Student: The target is an endonuclease from Actinomycetota: MNATTTITSKAHAAVRRYLEIKGYAVVEDGWAHGQDAVDFIARDGDALVFITTQVRDNVGEGIPEIARDRKAFERIAAAYLTDADITDCAVRLDTVSLLVIGNDRALLKHHINALGEVG

The starting antibody Fv, with heavy (HC) and light (LC) chains each numbered sequentially, is: VH: EVKLVESGGDLVKPGGSLKLSCAASGFTISDYIMSWVRQTPDKRLEWVATIRYDGGGTYYPDSVKGRFTISRDNAKNTLYLQMSSLKSEDTAMYYCARRRYFSFGALDYWGQGTTVTVSS VL: DIELTQSPSSLTVTAGEKVTMSCKSSQSLYLSGTSKNTLTWYQQKPGQPPKLLIYWASTRYSGVPDRFTGSGSGRDFTLTISSVQAEDLAVYYCQNYYGSRATFGAGTKLELK

Predicted complex (target, then binder):
């Protein structure tokens, strides 16, 4: 099991900008309920996208892989929809991995609809 | 430098309305989730409104929902709180505050506050 | 809703002493996926707005002296000042953000003899 990588202010801001460039409207910057959390919640058209991230600065280990926990996603998505009083909304989980390779350089991998993929 | 300056606090009668402003400088207000927090005379802090990024909406506790409206004007770099149907329990110092990136709700900059007094 | 209970309501100490104060949550604030707790501490000096002191229960905000230490997990959290200085005279508040709602403790007032 890989250690949890702490996202820095620069890396978190870079992921947010990336999501905005891809046409996502970021609506939450870290959201938690119970023991579950996501790093972003964003709209992609009519869908509400829950986004988990991992940041690594050890180039030798490559781009980090993010665990895809279906039960945790289902719990936090249900909690958010109830809290925001949202009905009839498509939801999905995306993952964004960031490998920092320089002061202002990083490699990014975005898995859209990560629970719909066979890993 | 990051700076938040609230204005518009006043003495009002119960049932009245008031609009508070918060001028932001040193950062772009649309890049941050913004909140209003009030401090009542007994020094308790109470969250009263949050405006999320564009498209994310607004949130309020039950104590002010339906009476208060948070908004912003990104071109003026200004946050607002429209208050209506004011009650004596709304008497407080009102702060605007900026939410820190990825902190689960920590507020890293606060203004100096503006005082609202609701009294007959 | 989450309730935060701070104790004691006030403390009077001598400069240079170690001070501890408590914040207890009605529900666990621990996030198992991140190993973080969603507990924040603020300092409010007389006549000033609150200032961010510690977030994630134990992470000092930029510019905060290392004599301030946040600790605890789950439901029980402590703010420690290892050697109190005159400028530390303030009210200290804990805060949590849960389910789009923010909750503050009632505060602990620190006074110097």
């Amino acid at each position: 099991m890989n250690a949890t990588t702490t996202i820095t202010s620069k890396a978190h801001a870079a992921v947010r900008r990336y999501l905005e460039i891809k046409g996502y409207a970021v609506v939450e910057d870290g959201w938690a309920h119970g023991q579950d959390a996501v790093d972003f919640i964003a709209r992609d058209g009519d869908a509400l996208v829950f986004i988990t991230t991992q940041v690594r600065d050890n180039v030798g280990e490559g781009i980090p892989e993010i665990a895809r926990d279906r039960k945790a996603f289902e719990r936090i998505a249900a909690a958010y929809l109830t809290d925001a009083d949202i009905t009839d909304c498509a939801v999905r989980l995306d993952t964004v991995s960031l490998l920092v390779i320089g002061n202002d350089r990083a490699l990014l991998k975005h898995h859209i609809n990560a629970l719909g993929e066979v890993g | 430098e990051v700076k938040l300056v609230e204005s518009g606090g006043d003495l009002v009668k119960p049932g009245g309305s008031l609009k508070l402003s918060c001028a932001a400088s040193g950062f772009t207000i649309s890049d941050y989730i913004m909140s209003w927090v009030r401090q009542t005379p007994d020094k308790r802090l109470e969250w009263v409104a949050t405006i999320r990024y564009d498209g994310g909406g607004t949130y309020y506790p039950d104590s002010v929902k339906g009476r208060f409206t948070i908004s912003r004007d990104n071109a003026k770099n200004t946050l607002y709180l429209q208050m209506s149907s004011l009650k004596s329990e709304d008497t407080a110092m009102y702060y605007c505050a900026r939410r820190r990136y990825f902190s689960f709700g920590a507020l890293d900059y606060w203004g100096q506050g503006t005082t609202v007094t609701v009294s007959s | 809703d989450i309730e935060l209970t701070q104790s004691p309501s006030s403390l009077t100490v001598t400069a240079g002493e170690k001070v501890t104060m408590s914040c207890k949550s009605s529900q666990s604030l621990y996030l198992s996926g991140t190993s973080k707790n969603t507990l924040t501490w603020y300092q409010q000096k007389p006549g000033q707005p609150p200032k961010l002191l510690i977030y994630w229960a134990s992470t000092r905000y930029s510019g905060v002296p290392d004599r301030f230490t946040g600790s605890g997990s789950g439901r029980d959290f402590t703010l420690t000042i290892s050697s109190v200085q005159a400028e530390d005279l303030a009210v200290y508040y804990c805060q949590n953000y849960y389910g789009s709602r923010a909750t503050f403790g009632a505060g602990t007032k620190l006074e110097l003899k």

Tutor: All structures and mutation effects here are inferred from computed predictions rather than measured.

Student: Is HC Y101R with HC F104I predicted to sacrifice binding strength?

Tutor: Yes, predicted strength drops, so the starting design remains our template, the best so far. HC Y101 rests against target H12, R16 and D29, and HC F104 against target G30, W31, A32 and A37. The mutant cannot be placed reliably. Arginine might be repelled by target R16, but neither mutation is tested alone.

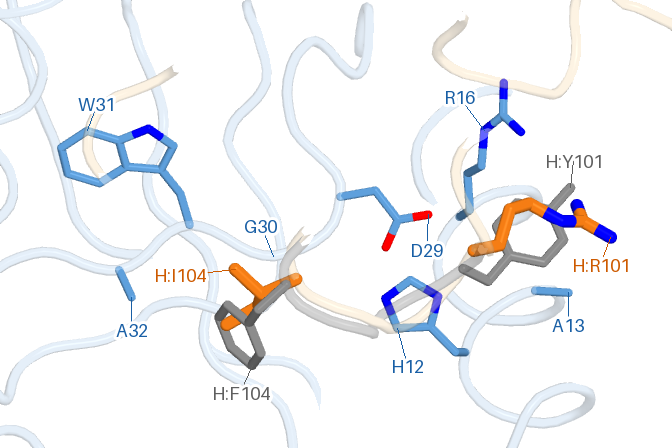
HC F104I and Y101R are overlaid on the template's pose near target H12, R16 and W31, with old side chains gray, new ones orange and target residues blue. These views use one predicted model apiece and draw its polar contacts as dashes; a bond that most other predictions lack is treated as absent in the text.

Student: Is the mutant with HC R52Y and HC F102H predicted to bind more strongly?

Tutor: No, it is predicted to bind more weakly. HC R52 forms a salt bridge with target E28 and a hydrogen bond to target Y80, while HC F102 lies against target I7 and H12. The new contacts are uncertain; the lost charge, tyrosine's bulk or histidine's polarity could each matter.

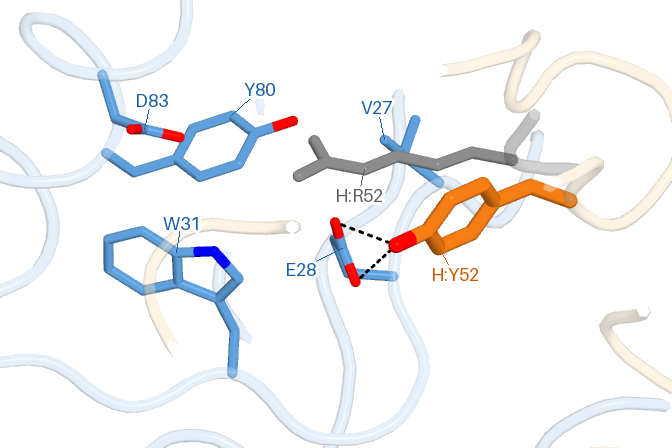
HC R52Y is shown with target V27, E28 and Y80.

Student: Does HC D31L reduce the predicted affinity?

Tutor: Yes, computed affinity decreases. HC D31 makes a backbone hydrogen bond to target R16. Leucine could in principle keep that bond, so the missing negative charge near arginine may be the cause, though there is no dependable pose to check.

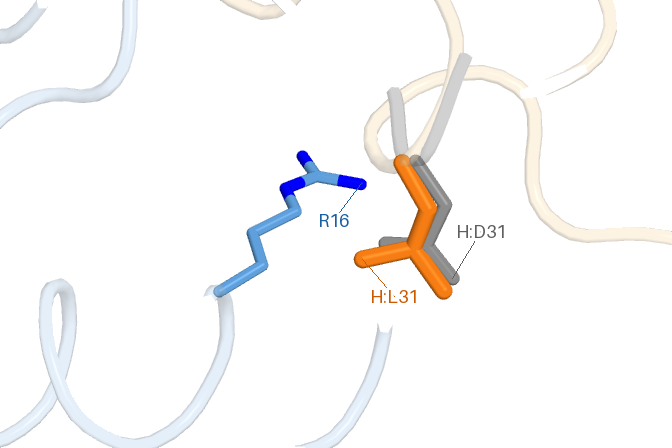
HC D31L is overlaid on the template's pose beside target R16.

Student: Do LC L31S and LC S100F cost modelled binding strength?

Tutor: Yes, modelled strength is lost. LC L31 touches target A32 and Q35, and LC S100 hydrogen-bonds to target W31 and D83. The mutant's placement is unclear, but the first mutation shrinks a nonpolar surface and the second replaces a hydroxyl with a bulky ring.

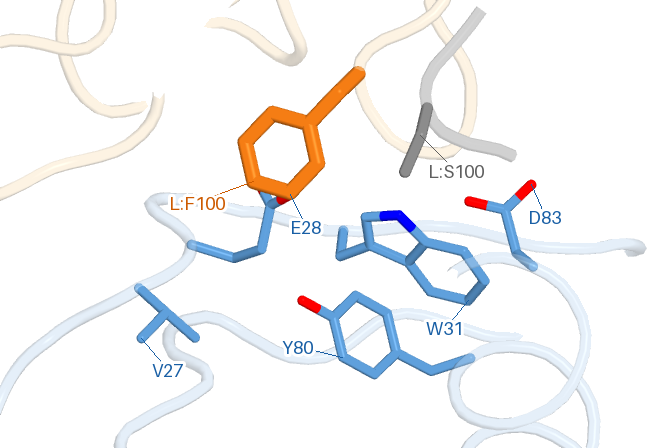
LC S100F is overlaid on the template's pose near target E28, W31 and D83.

Student: Is HC Y53N expected to bind more strongly?

Tutor: No, weaker binding is expected. HC Y53 nestles against target R16 and the stretch from V26 to D29, hydrogen-bonding to D29. Asparagine is probably too small to span that surface, although its own contacts are unresolved.

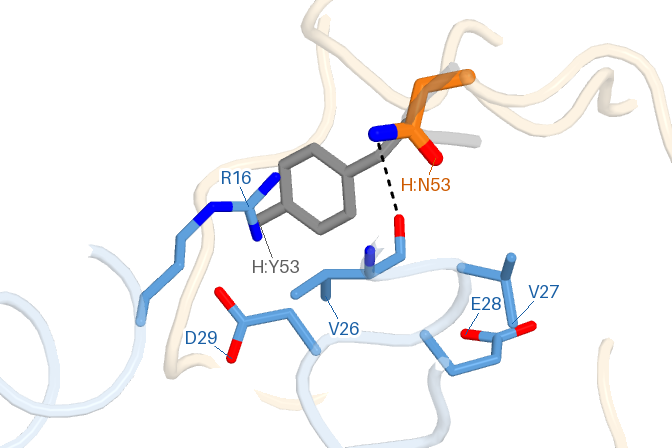
HC Y53N is shown with target R16 and V26 through D29.

Student: Do HC Y53K and LC G33I lower the computed affinity?

Tutor: Yes, computed affinity falls. Lysine lacks the flat ring of HC Y53 and could bring positive charge near target R16. Isoleucine adds bulk where LC G33 only grazes target T4 and Q35. With no trustworthy pose, either could be responsible.

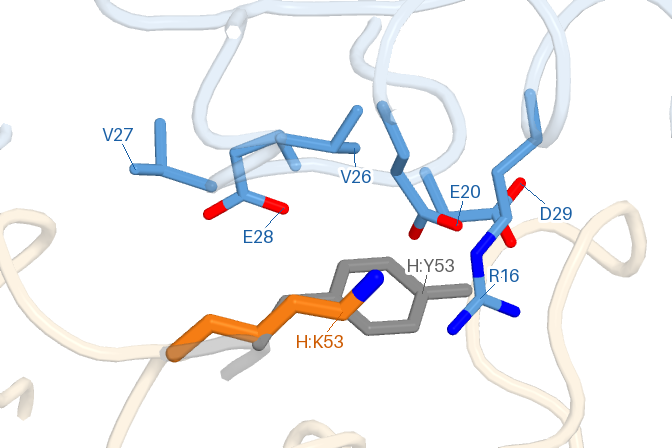
HC Y53K is shown with target R16, E20, E28 and D29.

Student: Do HC D31L, HC R52Y and LC S32E together sacrifice predicted strength?

Tutor: Yes, predicted strength declines. The HC mutations remove charges that complement target R16 and E28, and LC S32E adds one where serine just brushes target Q35. The resulting geometry is uncertain. HC D31L is already unfavorable alone, so this says little about the others.

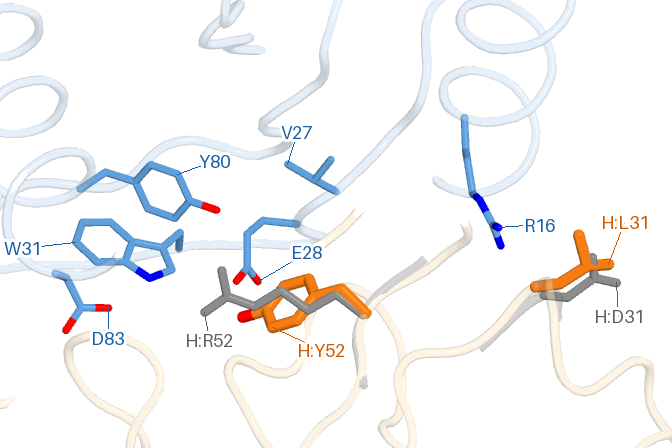
HC R52Y and D31L are overlaid on the template's pose near target R16, E28 and Y80.

Student: Is HC I33H with HC Y101D predicted to bind more tightly?

Tutor: No, the prediction is looser binding. HC I33 leans on target E28, and HC Y101 on target H12, R16 and D29. No clear binding mode emerges, but aspartate gives up the aromatic surface and may sit poorly near those acidic residues.

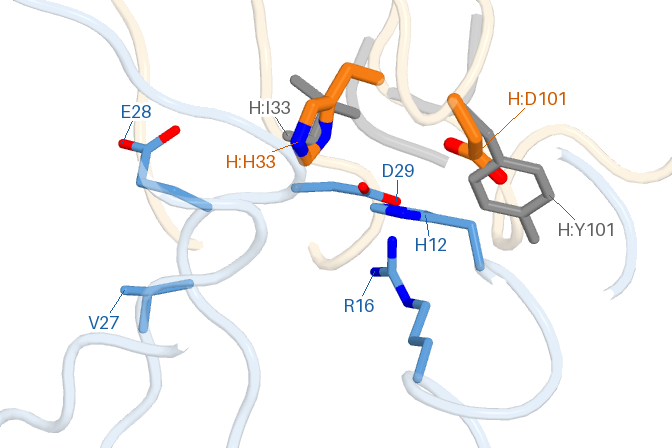
HC Y101D and I33H are shown with target H12, R16, E28 and D29.

Student: Do HC I33R, HC Y53R and HC Y101E reduce the expected affinity?

Tutor: Yes, expected affinity goes down. All three put charges where uncharged side chains fit around target R16, E28 and D29. The new arrangement is unknown, but possible charge pairing apparently does not compensate for the original packing.

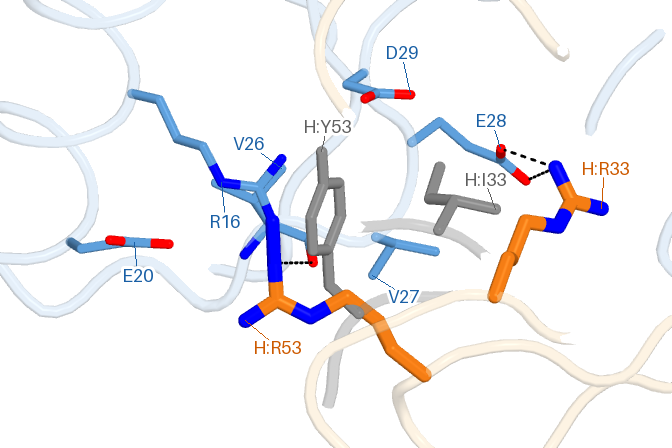
HC Y53R and I33R are shown with target R16, E20, E28 and D29.

Student: Do HC Y101N, HC F102R and LC G99V give up modelled strength?

Tutor: Yes, modelled binding weakens. The HC mutations remove the rings resting on target H12, and valine may crowd the spot where LC G99 skims target W31, A32 and D83. Both ideas are tentative, since the mutant has no settled position.

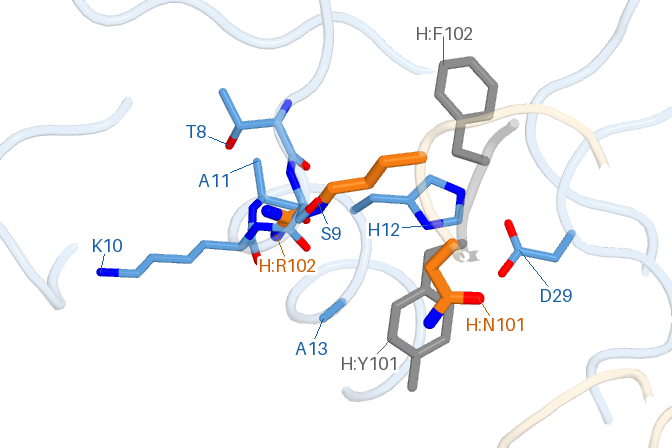
HC F102R and Y101N are overlaid on the template's pose near target S9, H12 and D29.

Student: Is the mutant with HC L107D, LC Y30L and LC S32L predicted to bind more strongly?

Tutor: No, it comes out weaker in the prediction. HC L107 has no consistent target contact, while LC Y30 and S32 only brush the target loop around Q35. Those contacts do not explain the loss, and the new ones cannot be assigned.

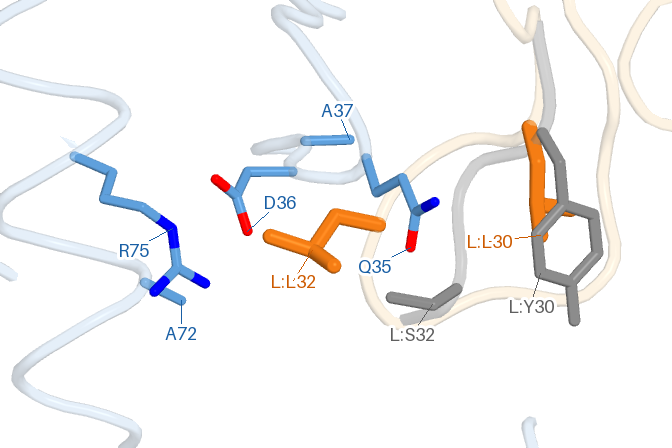
LC S32L and Y30L are overlaid on the template's pose near target Q35, D36 and A37.

Student: Do HC S30D, LC L31P and LC K36Y reduce the computed affinity?

Tutor: Yes, computed affinity decreases. HC S30 makes no lasting contact and LC K36 scarcely reaches target T6, but LC L31 sits against target A32 and Q35. Proline could distort that LC loop, although the modelled complex is too uncertain to tell.

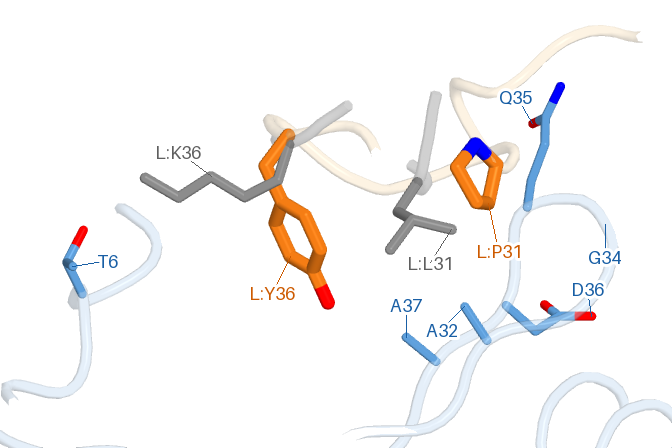
LC L31P and K36Y are overlaid on the template's pose near target T6, A32 and Q35.

Student: Does LC S100R sacrifice predicted strength?

Tutor: Yes, predicted strength suffers, and the template is still the starting design. LC S100 hydrogen-bonds to target W31 and D83. Arginine might seem suited to that aspartate, yet no reliable pose results. Together with the earlier phenylalanine mutant, this suggests limited room here.

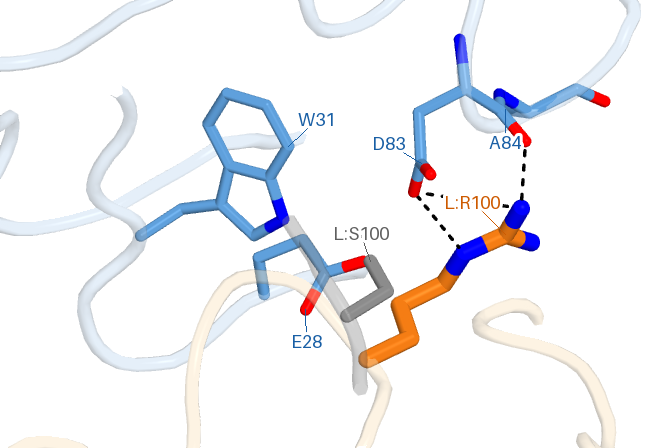
LC S100R is shown with target E28, W31 and D83.

Student: Is LC T34R predicted to bind more strongly?

Tutor: Yes, it is predicted to bind far more strongly, and it becomes the template. LC T34 hardly touches target T4, whereas arginine lies along target A37, hydrogen-bonds to its backbone and forms a salt bridge with target D39. Its length and charge probably supply a new anchor, outweighing the loss of the backbone hydrogen bond between HC F102 and target D29.

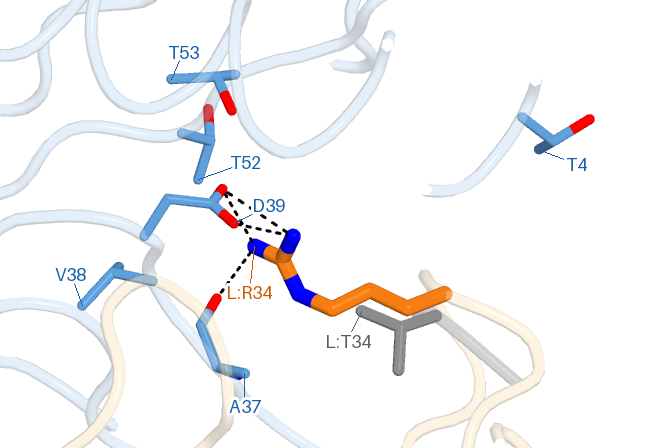
LC T34R is shown with target T4, A37 and D39.

Student: Do HC I33L and HC Y59F reduce this template's predicted affinity?

Tutor: Yes, predicted affinity decreases, so neither is kept. HC I33 presses against target E28, but leucine only grazes E28 and D29. HC Y59 contacts target D83 and A84 in this template, while phenylalanine retains just D83. Both mutations are conservative, yet the altered branching and missing hydroxyl may loosen the fit.

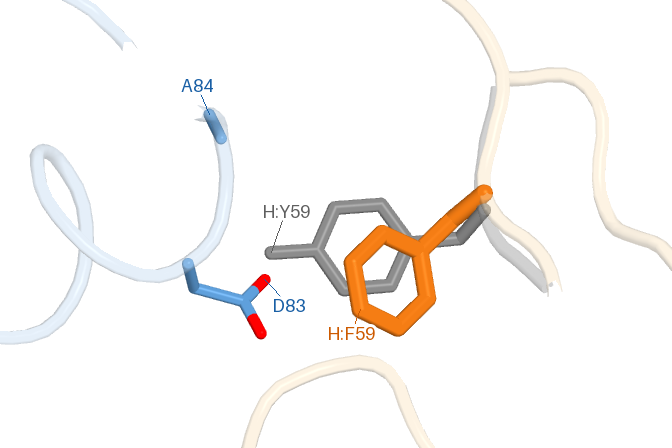
HC Y59F is shown with target D83 and A84.

Student: Do HC R52T, HC Y59R and HC F104I sacrifice modelled strength?

Tutor: No, modelled strength improves, and all three join LC T34R in the template. HC T52 keeps arginine's contact with target V27 but loses the salt bridge to E28. HC R59 trades packing against target D83 and A84 for a hydrogen bond to Y80. HC I104 still covers target G30, W31 and A32, though no longer A37.

Elsewhere, HC D31 gains a salt bridge with target R16, HC I33 reaches target D29 and HC Y101 reaches target A13. HC Y53 loses a hydrogen bond to target R16 and its packing against V27 and E28. The gain may come from this overall resettling, and no single mutation can take the credit. HC F104I also appears in the first mutant, so being part of a losing combination does not rule a mutation out.

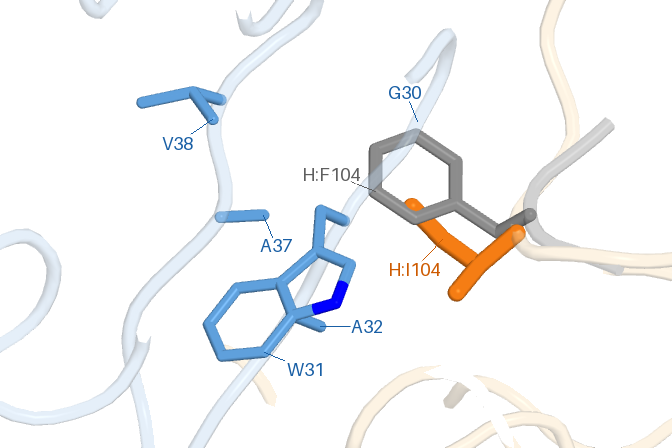
HC F104I is shown with target G30, W31, A32 and A37.

Student: Is HC G57V with HC F102Y expected to bind more strongly?

Tutor: Yes, stronger binding is expected, and both enter the template. HC G57 has no stable contact, whereas valine meets target V27, a natural nonpolar pairing. HC F102 touches target T8 and H12 in the preceding template, and tyrosine extends that to T5 and S9, perhaps because its hydroxyl suits this polar helix face. HC Y101 also gains a hydrogen bond to target R16, and LC Y97 settles against target E28. The two mutations' contributions cannot be separated.

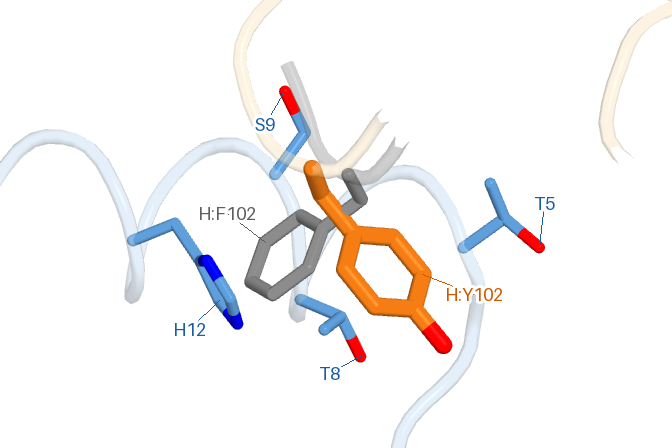
HC F102Y is shown with target T5, T8, S9 and H12.

Student: Which design is best overall?

Tutor: The one carrying LC T34R with HC R52T, G57V, Y59R, F102Y and F104I. It is predicted to bind far better than the start, with a confidently modelled interface: VH: EVKLVESGGDLVKPGGSLKLSCAASGFTISDYIMSWVRQTPDKRLEWVATITYDGGVTRYPDSVKGRFTISRDNAKNTLYLQMSSLKSEDTAMYYCARRRYYSIGALDYWGQGTTVTVSS VL: DIELTQSPSSLTVTAGEKVTMSCKSSQSLYLSGRSKNTLTWYQQKPGQPPKLLIYWASTRYSGVPDRFTGSGSGRDFTLTISSVQAEDLAVYYCQNYYGSRATFGAGTKLELK

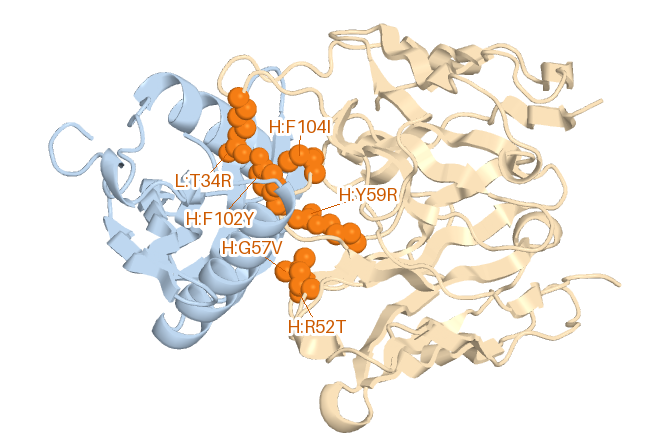
The final complex is shown with the target pale blue, the binder pale orange and side chains that differ from the start as orange spheres.

Student: What does this target want from a binder?

Tutor: The predictions most clearly favor a long, positive side chain at LC 34, reaching target A37 and D39. Along the target helix from T5 to R17, they favor aromatic rings at HC 101 and 102, and an acid at HC 31 to pair with target R16 and R17. A tyrosine at HC 53 bridges target R16, V26 and D29.

On the neighboring target strand, the preferred design uses compact, branched side chains: HC T52 and V57 against target V27, HC I33 against target D29, and HC I104 against target G30 and W31. Support for these comes only from combined mutations. Polar contacts surround them, with HC R99 and LC Y97 engaging target E28, HC R59 bonding to target Y80, and LC R101 pairing with target D83. A small hydroxyl at LC 100 bonds to target E28 and W31, while LC L31, S32 and Y98 hold the target loop around G34 and Q35.

The predictions disfavor leucine at HC 31, asparagine at HC 53 and arginine at LC 100, each on its own. With less certainty, they also argue against other bulky residues at LC 100, against replacing LC L31 or HC I33, and against exchanging the tyrosines at HC 53 and 101 for charged or small polar side chains.